# Nanobody replacements against a bacterial DNA-binding protein

Target, a bacterial DNA-binding protein or one domain of it: MVLTDKNNVIEALSALAEREKIPSATFFGIGFAGVATFGFYDFDDKVFIPKTYNNMELASLTGSIAWQNGKPSIHAHGTTTGADYVASGGHILDLEVGTGSIEITILRHEQKLERKIDPAIQANVLQVR

Starting nanobody (VHH): QVKLEESGGGLVQAGGSLRLSCAASGSLFRFYDMGWFRQAPGKEREFVADILLGGRLTYYADSVKGRFTIYRDNYKNTVYLQMNSLKPEDTAVYYCNAEDSSGYVSYWGQGTQVTVSS

A model of the two together, with the target as the first chain:
């Protein structure tokens, strides 16, 4: 999958999963991000602390596609670098293509996988059967 | 913490319309998928509609397709549910939901009652 023209990567992956009825998948990508927002989870306040970067190399994108509550669940982490070659990254809240492209390789799996909140650790955990 | 407040519920005759609103506070509204769920007395909470963070992709339960429309306004940090052609079986408490794309965080409002009389 190759995305251009300010496409939202999270929405594109969700649309693909729904359209193709993908049971589960692993994906990875590289390219150039117009907007990348990472989130670090604040366990005390129970919110993500966001950091947004603009016009960055997308040095890595890694994630999985599963299902939760009847819709695609896209879990993605990534790394961006700028002109200074300093890397920043983590959990991806939002990712948009700017100028250029993001290419994503998707490995479809046959087994449907779901995510579920584990109350003991308060984290959304991929359920492997 | 993210707080969600629903409004716009009420009593309406069958065939009528209502618009629900859900305002978010202290949050990263534009980075969440926003949705609506409903719960009738003695029933489990069920999915109604969802709109993804990009604002272009929506999902609907089969029972409401063509009658309900979800949309969001990022300037107001608000998601809406336009409910048309209401039926008595749409009677429920409607809950707003905010969730990141991975489902890692999920927030719920307190609910707003919708009652559709025959």
């Amino acid at each position: 999958m190759v995305l251009t023209d300010k496409n939202n990567v999270i929405e594109a992956l969700s649309a693909l999963a729904e359209r193709e009825k993908i049971p589960s998948a692993t994906f990875f990508g590289i390219g150039f991000a117009g907007v990348a927002t990472f989130g670090f989870y604040d366990f005390d306040d129970k919110v993500f602390i966001p950091k947004t970067y603009n016009n960055m190399e997308l040095a890595s994108l890694t994630g999985s596609i599963a299902w939760q509550n009847g819709k695609p669940s896209i879990h993605a982490h990534g790394t961006t670098t700028g002109a200074d070659y300093v890397a920043s990254g983590g959990h991806i809240l939002d990712l948009e293509v700017g100028t250029g492209s993001i290419e994503i390789t998707i490995l479809r799996h046959e087994q449907k996988l779901e995510r579920k909140i584990d109350p003991a650790i308060q984290a959304n955990v991929l359920q492997v059967r | 913490q993210v707080k969600l407040e629903e409004s716009g519920g009420g009593l309406v005759q069958a065939g009528g319309s209502l618009r629900l609103s859900c305002a978010a506070s202290g949050s990263l509204f534009r980075f969440y998928d926003m949705g609506w769920f409903r719960q009738a007395p003695g029933k489990e909470r069920e999915f109604v509609a969802d709109i993804l963070l990009g604002g272009r992709l929506t999902y609907y339960a089969d029972s409401v397709k063509g009658r309900f429309t979800i949309y969001r306004d990022n300037y107001k940090n608000t998601v809406y549910l336009q409910m048309n052609s209401l039926k008595p079986e749409d009677t429920a408490v409607y809950y707003c939901n905010a969730e990141d794309s991975s489902g890692y965080v999920s927030y719920w409002g307190q609910g707003t009652q919708v009652t559709v009389s025959s």

The site spans a target helix carrying E11, A15 and E18, and strands carrying Y41, F48, K71, I74, D94 and N124. The binder's CDR2 loop lies against the helix, CDR1 sits by target T37, P50 and D94, and CDR3 runs from target I74 to the aromatic pair Y41 and F48. Numbering is sequential along each chain and follows no antibody scheme.

Every structure and binding outcome here comes from computation, with nothing measured. Each variant is made from, and compared with, the parent sequence, meaning the best design so far.

## 1. D33->N + Y104->L

Binder D33 forms a salt bridge with target K71, while Y104 in CDR3 rests against target Y41, F48, A123 and N124. Predicted binding is essentially unchanged, and neither replacement is kept. N33 has no lasting contact, and L104 retains all but target N124. The salt bridge may be dispensable, unless the two changes offset each other.

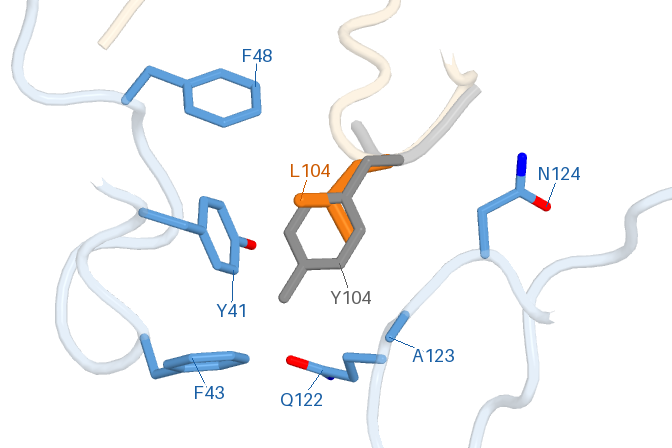
Y104->L beside target Y41, F48, A123 and N124, with the old side chain gray, the new one orange and target residues blue. Only one of the repeated predictions is pictured each time, with dashes for its possible hydrogen bonds; the discussion ignores those that don't recur across predictions.

## 2. G103->Y + Y104->N

The backbone of binder G103 hydrogen-bonds to target N124, and its neighbor Y104 covers target Y41 and F48. Computed binding goes down, so the parent sequence stays. The binder cannot be placed reliably, leaving the new contacts unknown. Losing either glycine's flexibility or the ring at 104 could be responsible.

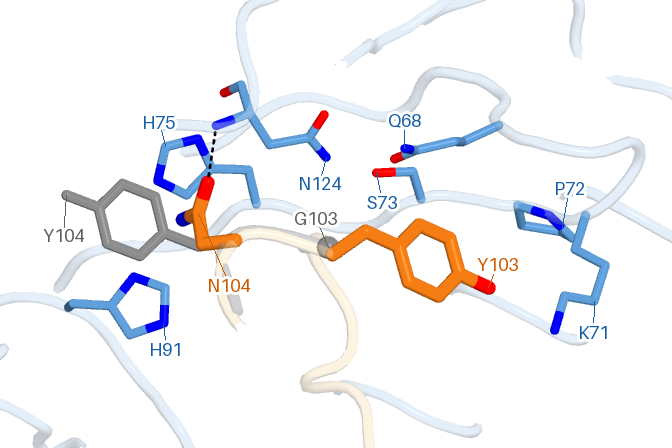
G103->Y + Y104->N with target Q68, S73, H75 and N124.

## 3. D100->N + Y104->G

Binder D100 and Y104 both touch target F48, and the tyrosine also meets target Y41, A123 and N124. Predicted binding is weaker, and the pair is dropped. No dependable bound structure emerges. Glycine would leave the aromatic patch uncovered, a plausible cost that cannot be separated from the effect of N100.

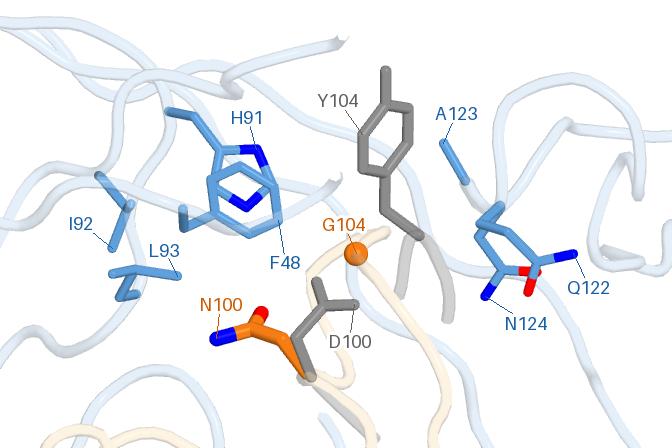
D100->N + Y104->G near target F48, H91, A123 and N124.

## 4. F31->Y + L57->V

In CDR1, F31 lies against target T37 and D94; in CDR2, L57 touches target A15. Predicted binding is improved, and both replacements enter the parent sequence.

Y31 keeps the ring's contacts and adds a hydrogen bond to target T52. The shorter V57 meets target E11 as well as A15 and bonds to E11 through its backbone, while binder D50 loses its packing against target K71. Either new hydrogen bond could contribute to the gain.

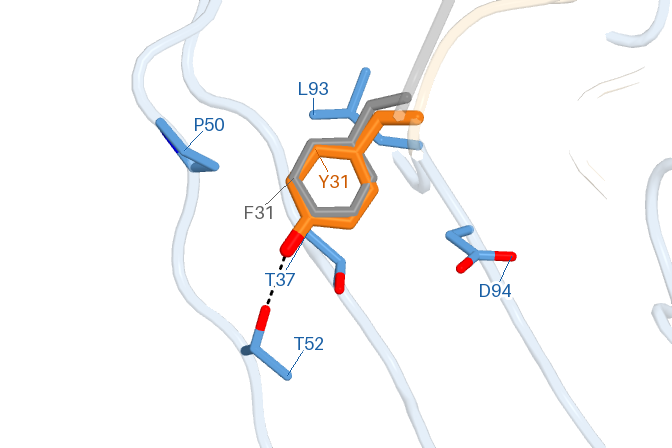
F31->Y among target T37, T52 and D94.

## 5. S101->R

Binder S101 pairs with target I74 through a backbone-to-backbone hydrogen bond. With arginine, computed binding goes down sharply, and serine stays. The modelled complex is too uncertain to interpret. A long, charged side chain may be hard to accommodate where the backbones meet, close to nonpolar target I10 and I74.

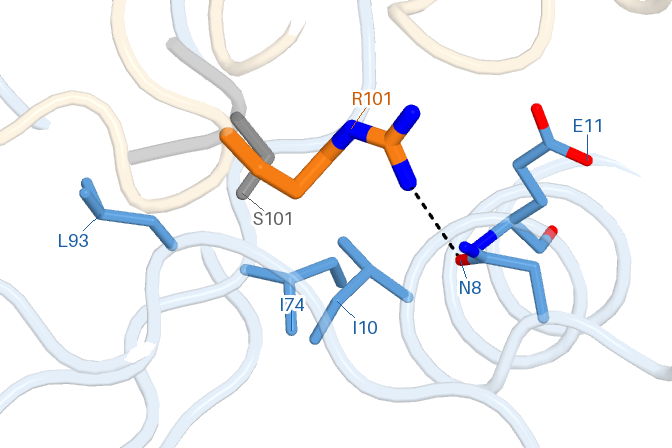
S101->R near target I10, E11, I74 and L93.

## 6. V57->L + Y104->L

Binder V57 contacts target E11 and A15, and Y104 sits on the patch around target Y41 and F48. Predicted binding is reduced, so neither is carried forward.

L104 touches the same residues as tyrosine, and binder D100 gains a hydrogen bond to target H91, but L57 lacks valine's backbone bond to target E11. Since Y104->L was part of a neutral pair in variant 1, suspicion falls on position 57, although it is not tested alone.

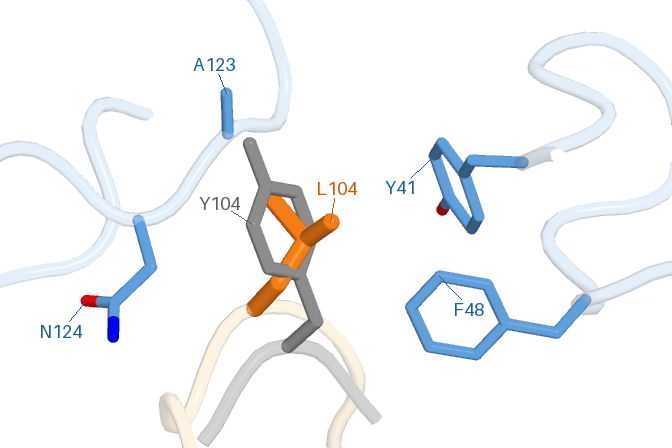
Y104->L against target Y41, F48, A123 and N124.

## 7. G54->V

G54 in CDR2 offers a backbone hydrogen bond to target E11. The variant has weaker predicted binding and is set aside.

Valine touches target N8 and E11, but the backbone bonds from binder positions 54 and 57 disappear. New contacts, including a salt bridge from binder R56 to target E11, do not compensate. Glycine probably permits a turn that points the backbone at this glutamate.

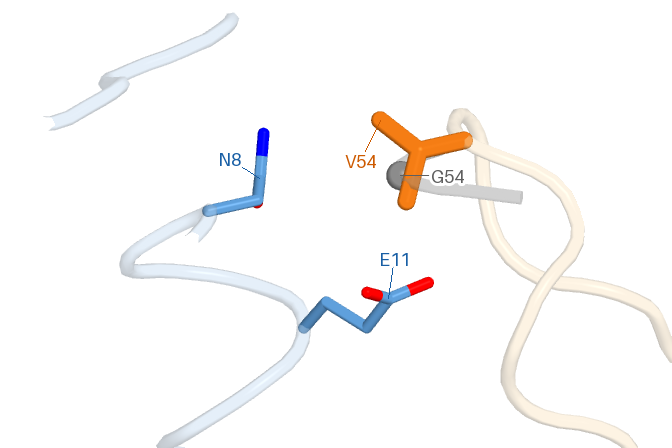
G54->V next to target N8 and E11.

## 8. Y104->F

Binder Y104 contacts target Y41, F48, A123 and N124, and this replacement removes only its hydroxyl. Computed binding goes up, and F104 is adopted.

The ring holds those contacts and adds target Q122. Elsewhere, binder G103 gains a backbone bond to target Q68, and binder Y31 reaches target L93. The patch seems to suit a wholly nonpolar ring, perhaps because a partly buried hydroxyl gives up water without finding a partner.

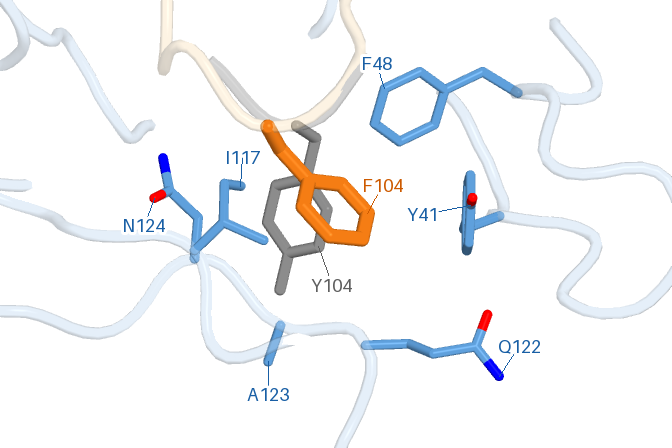
Y104->F among target Y41, F48, Q122, A123 and N124.

## 9. S102->F

Binder S102 touches target H75, and its backbone bonds to target S73, I74 and N124. Predicted binding is stronger, so F102 joins the parent sequence.

The ring spreads across target I74, H75, H91, R115 and N124, while the bonds to S73 and N124 persist. Filling this space apparently outweighs losing the backbone pairing between position 102 and target I74, along with some neighboring CDR3 contacts. Histidine and arginine both offer flat faces that suit an aromatic partner.

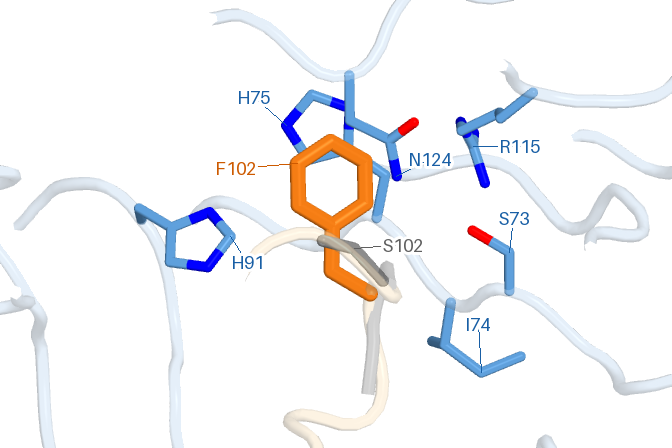
S102->F with target I74, H75, H91, R115 and N124.

## 10. R30->Y + D100->Y

Binder R30 only grazes target D94, and binder D100 has similarly faint contact with target F48. Predicted binding is greatly reduced, and both are discarded. There is no trustworthy placement of the binder, and the old contacts do not explain so large a loss. One or both residues may support loop shape.

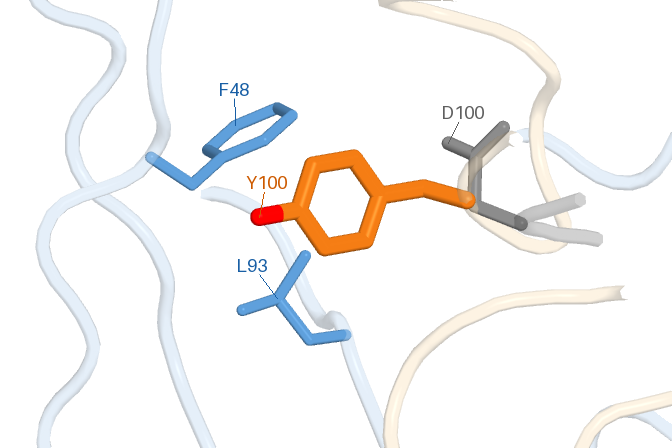
D100->Y beside target F48 and L93.

## 11. L28->I + Y31->H

In CDR1, L28 touches target P50, while Y31 lies on target T37, P50, L93 and D94 and hydrogen-bonds to T52. The pair improves predicted binding and is carried forward.

I28 reaches target F48 as well as P50. The smaller H31 keeps target T37 and D94 and moves its hydrogen bond to D94, whose carboxylate is a natural acceptor for histidine. Binder D100 and V105 regain target F48 and Y41, respectively. Neither replacement can be credited alone.

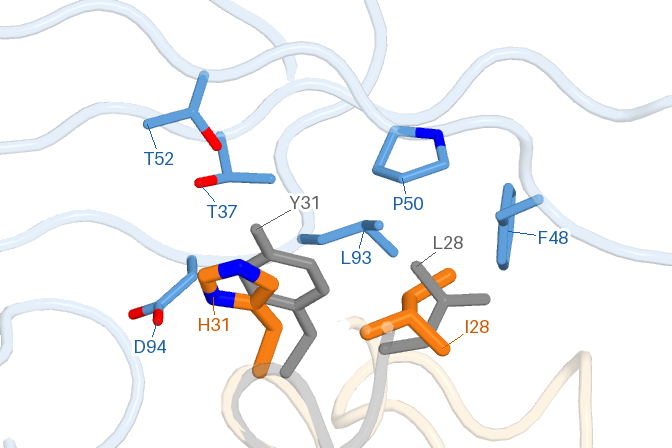
L28->I + Y31->H with target T37, F48, P50, T52 and D94.

## 12. R56->K

Binder R56 holds target E11 through a backbone hydrogen bond. Computed binding stays about level, and arginine is retained. Lysine makes the same bond, as expected for a main-chain contact. Both residues are positive, so the need for charge here remains untested.

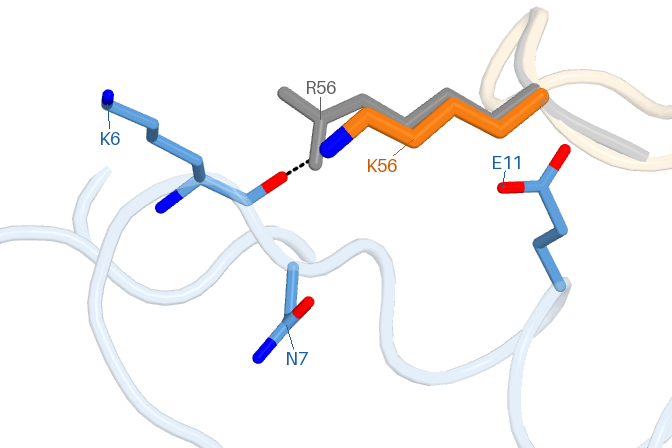
R56->K near target K6, N7 and E11.

## 13. G103->F

The backbone of binder G103 bonds to target Q68 and N124. Predicted binding is far weaker, and glycine remains.

F103 lies against target F48 and A123 but makes neither bond. Farther away, binder H31 loses its hydrogen bond to target D94, and binder D33 its salt bridge to target K71. Making room for the ring seems to disturb the interface well beyond CDR3.

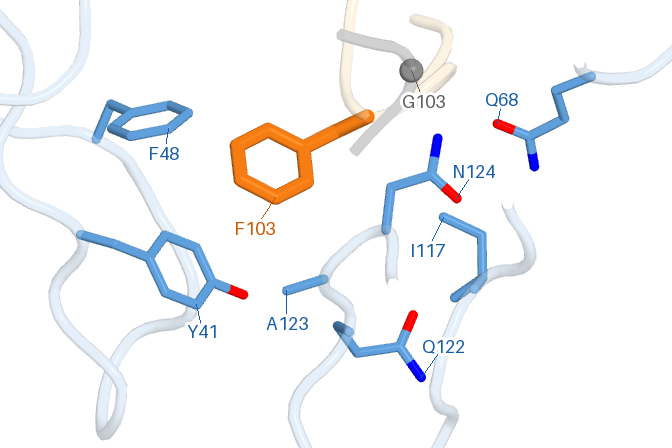
G103->F among target F48, Q68, A123 and N124.

## 14. F102->I

Binder F102 covers target I74, H75, H91, R115 and N124. Isoleucine reduces predicted binding and is not kept. It restores backbone pairing with target I74, yet its packing shrinks to target H75 and R115, and binder F104 loses target F48. Hydrophobicity alone seems insufficient without the reach of a flat ring.

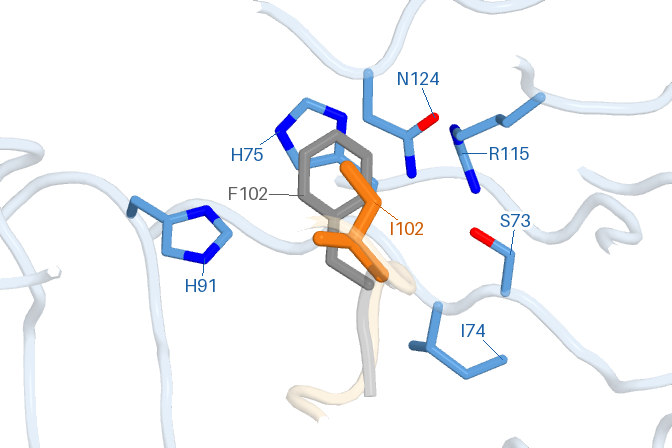
F102->I beside target I74, H75, H91 and R115.

## 15. G103->Y + Y107->M

Binder G103 bonds to target Q68 and N124, and binder Y107 leans on target V47. Computed binding goes down steeply, leaving the parent sequence as it is. No reliable complex is predicted. The loss resembles that with phenylalanine at 103 and suggests crowding there, though M107 may add to it.

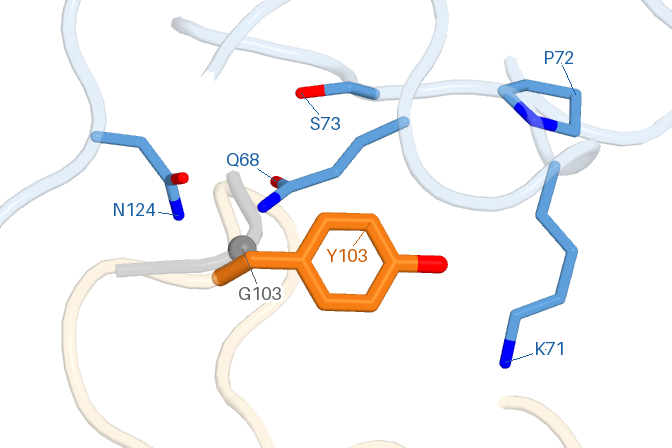
G103->Y near target Q68, K71, S73 and N124.

## 16. S101->Y + V105->T

Binder S101 pairs with the backbone of target I74, and binder V105 touches target Y41 and F48. Predicted binding is much weaker, and the pair is rejected.

Y101 keeps the pairing, contacts target I10, I74, I92 and L93, and hydrogen-bonds to the I92 backbone. However, the more polar T105 loses target Y41, and binder H31 loses its bond to target D94. Bulk at 101 may displace the other loops, or polarity at 105 may be costly. Added contacts at one position need not help the whole interface.

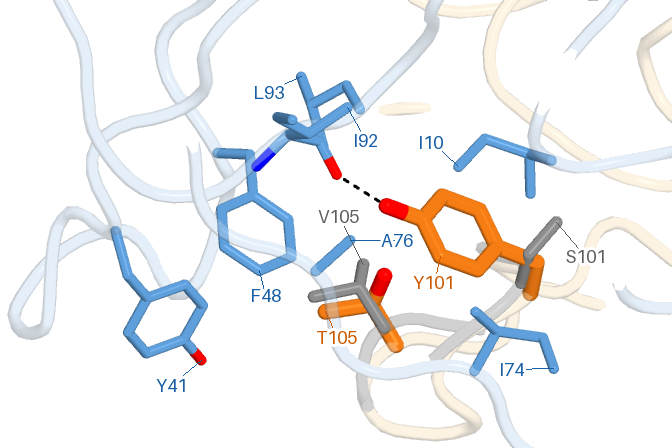
S101->Y + V105->T with target I10, Y41, F48, I74 and I92.

## 17. F104->I + V105->I

Binder F104 and V105 share target Y41 and F48, with the ring extending to target I117, Q122, A123 and N124. A large drop in computed binding follows, and neither is retained.

I104 no longer reaches target I117, Q122 or A123, whereas I105 keeps its partners and adds target V47. That points toward the missing ring, although adjacent isoleucines might also strain the loop.

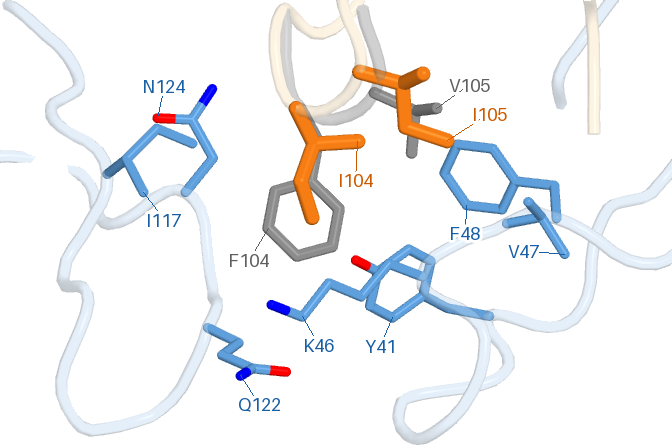
F104->I + V105->I against target Y41, V47, F48, I117 and Q122.

## 18. F102->S

Binder F102, lying against target I74, H75, H91, R115 and N124, returns to its starting serine. Predicted binding is reduced, so phenylalanine stays. S102 recovers backbone pairing with target I74 but packs only against H75, and binder G103 loses its bond to target N124. As in variant 9, the ring appears worth more than that pairing.

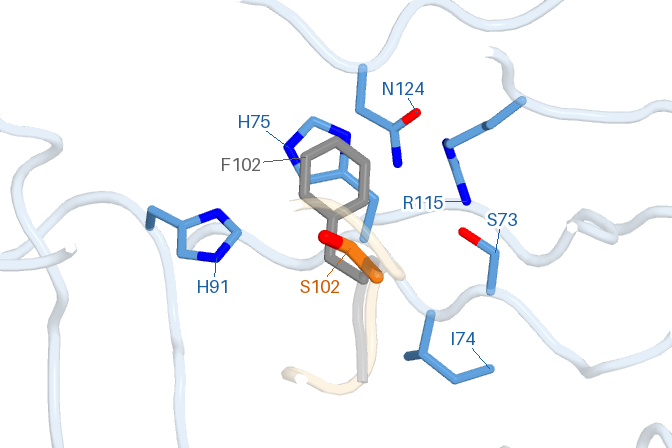
F102->S with target I74, H75, H91, R115 and N124.

## The final design and what the target wants

The best design overall: QVKLEESGGGLVQAGGSLRLSCAASGSIFRHYDMGWFRQAPGKEREFVADILLGGRVTYYADSVKGRFTIYRDNYKNTVYLQMNSLKPEDTAVYYCNAEDSFGFVSYWGQGTQVTVSS

It carries L28->I + F31->H + L57->V + S102->F + Y104->F. Its predicted binding is far stronger than that of the starting nanobody, and its interface is modelled with confidence.

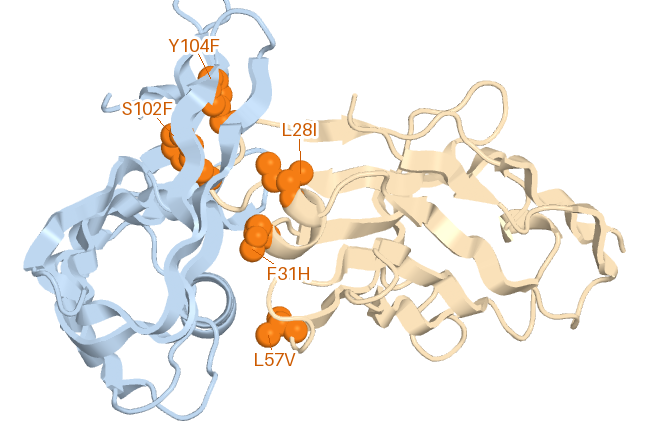
The whole final complex, with the target pale blue, the binder pale orange and side chains that differ from the start as orange spheres.

In CDR3, the predictions favor alternating small and aromatic residues. Binder S101 pairs with target I74, F102 covers target H75, H91 and R115, G103 bonds to target Q68 and N124, and F104 spans the patch around target Y41, F48 and A123, with nonpolar binder V105 alongside.

In CDR2, they favor a backbone that bonds to target E11 from binder positions 54 to 57, with glycine at 54, arginine or lysine at 56, and probably valine at 57. In CDR1, they favor a branched hydrophobic residue at 28 facing target F48 and P50, and a hydrogen-bonding ring at 31 facing target D94. The evidence for positions 28, 31, 57 and 105 comes only from paired replacements.

The predictions disfavor bulk at binder 101 and 103, valine at 54, and giving up the ring at 102 or, less certainly, at 104. They also argue for caution at binder R30 and D100, where changing both to tyrosine is very costly despite their slight contact with the target.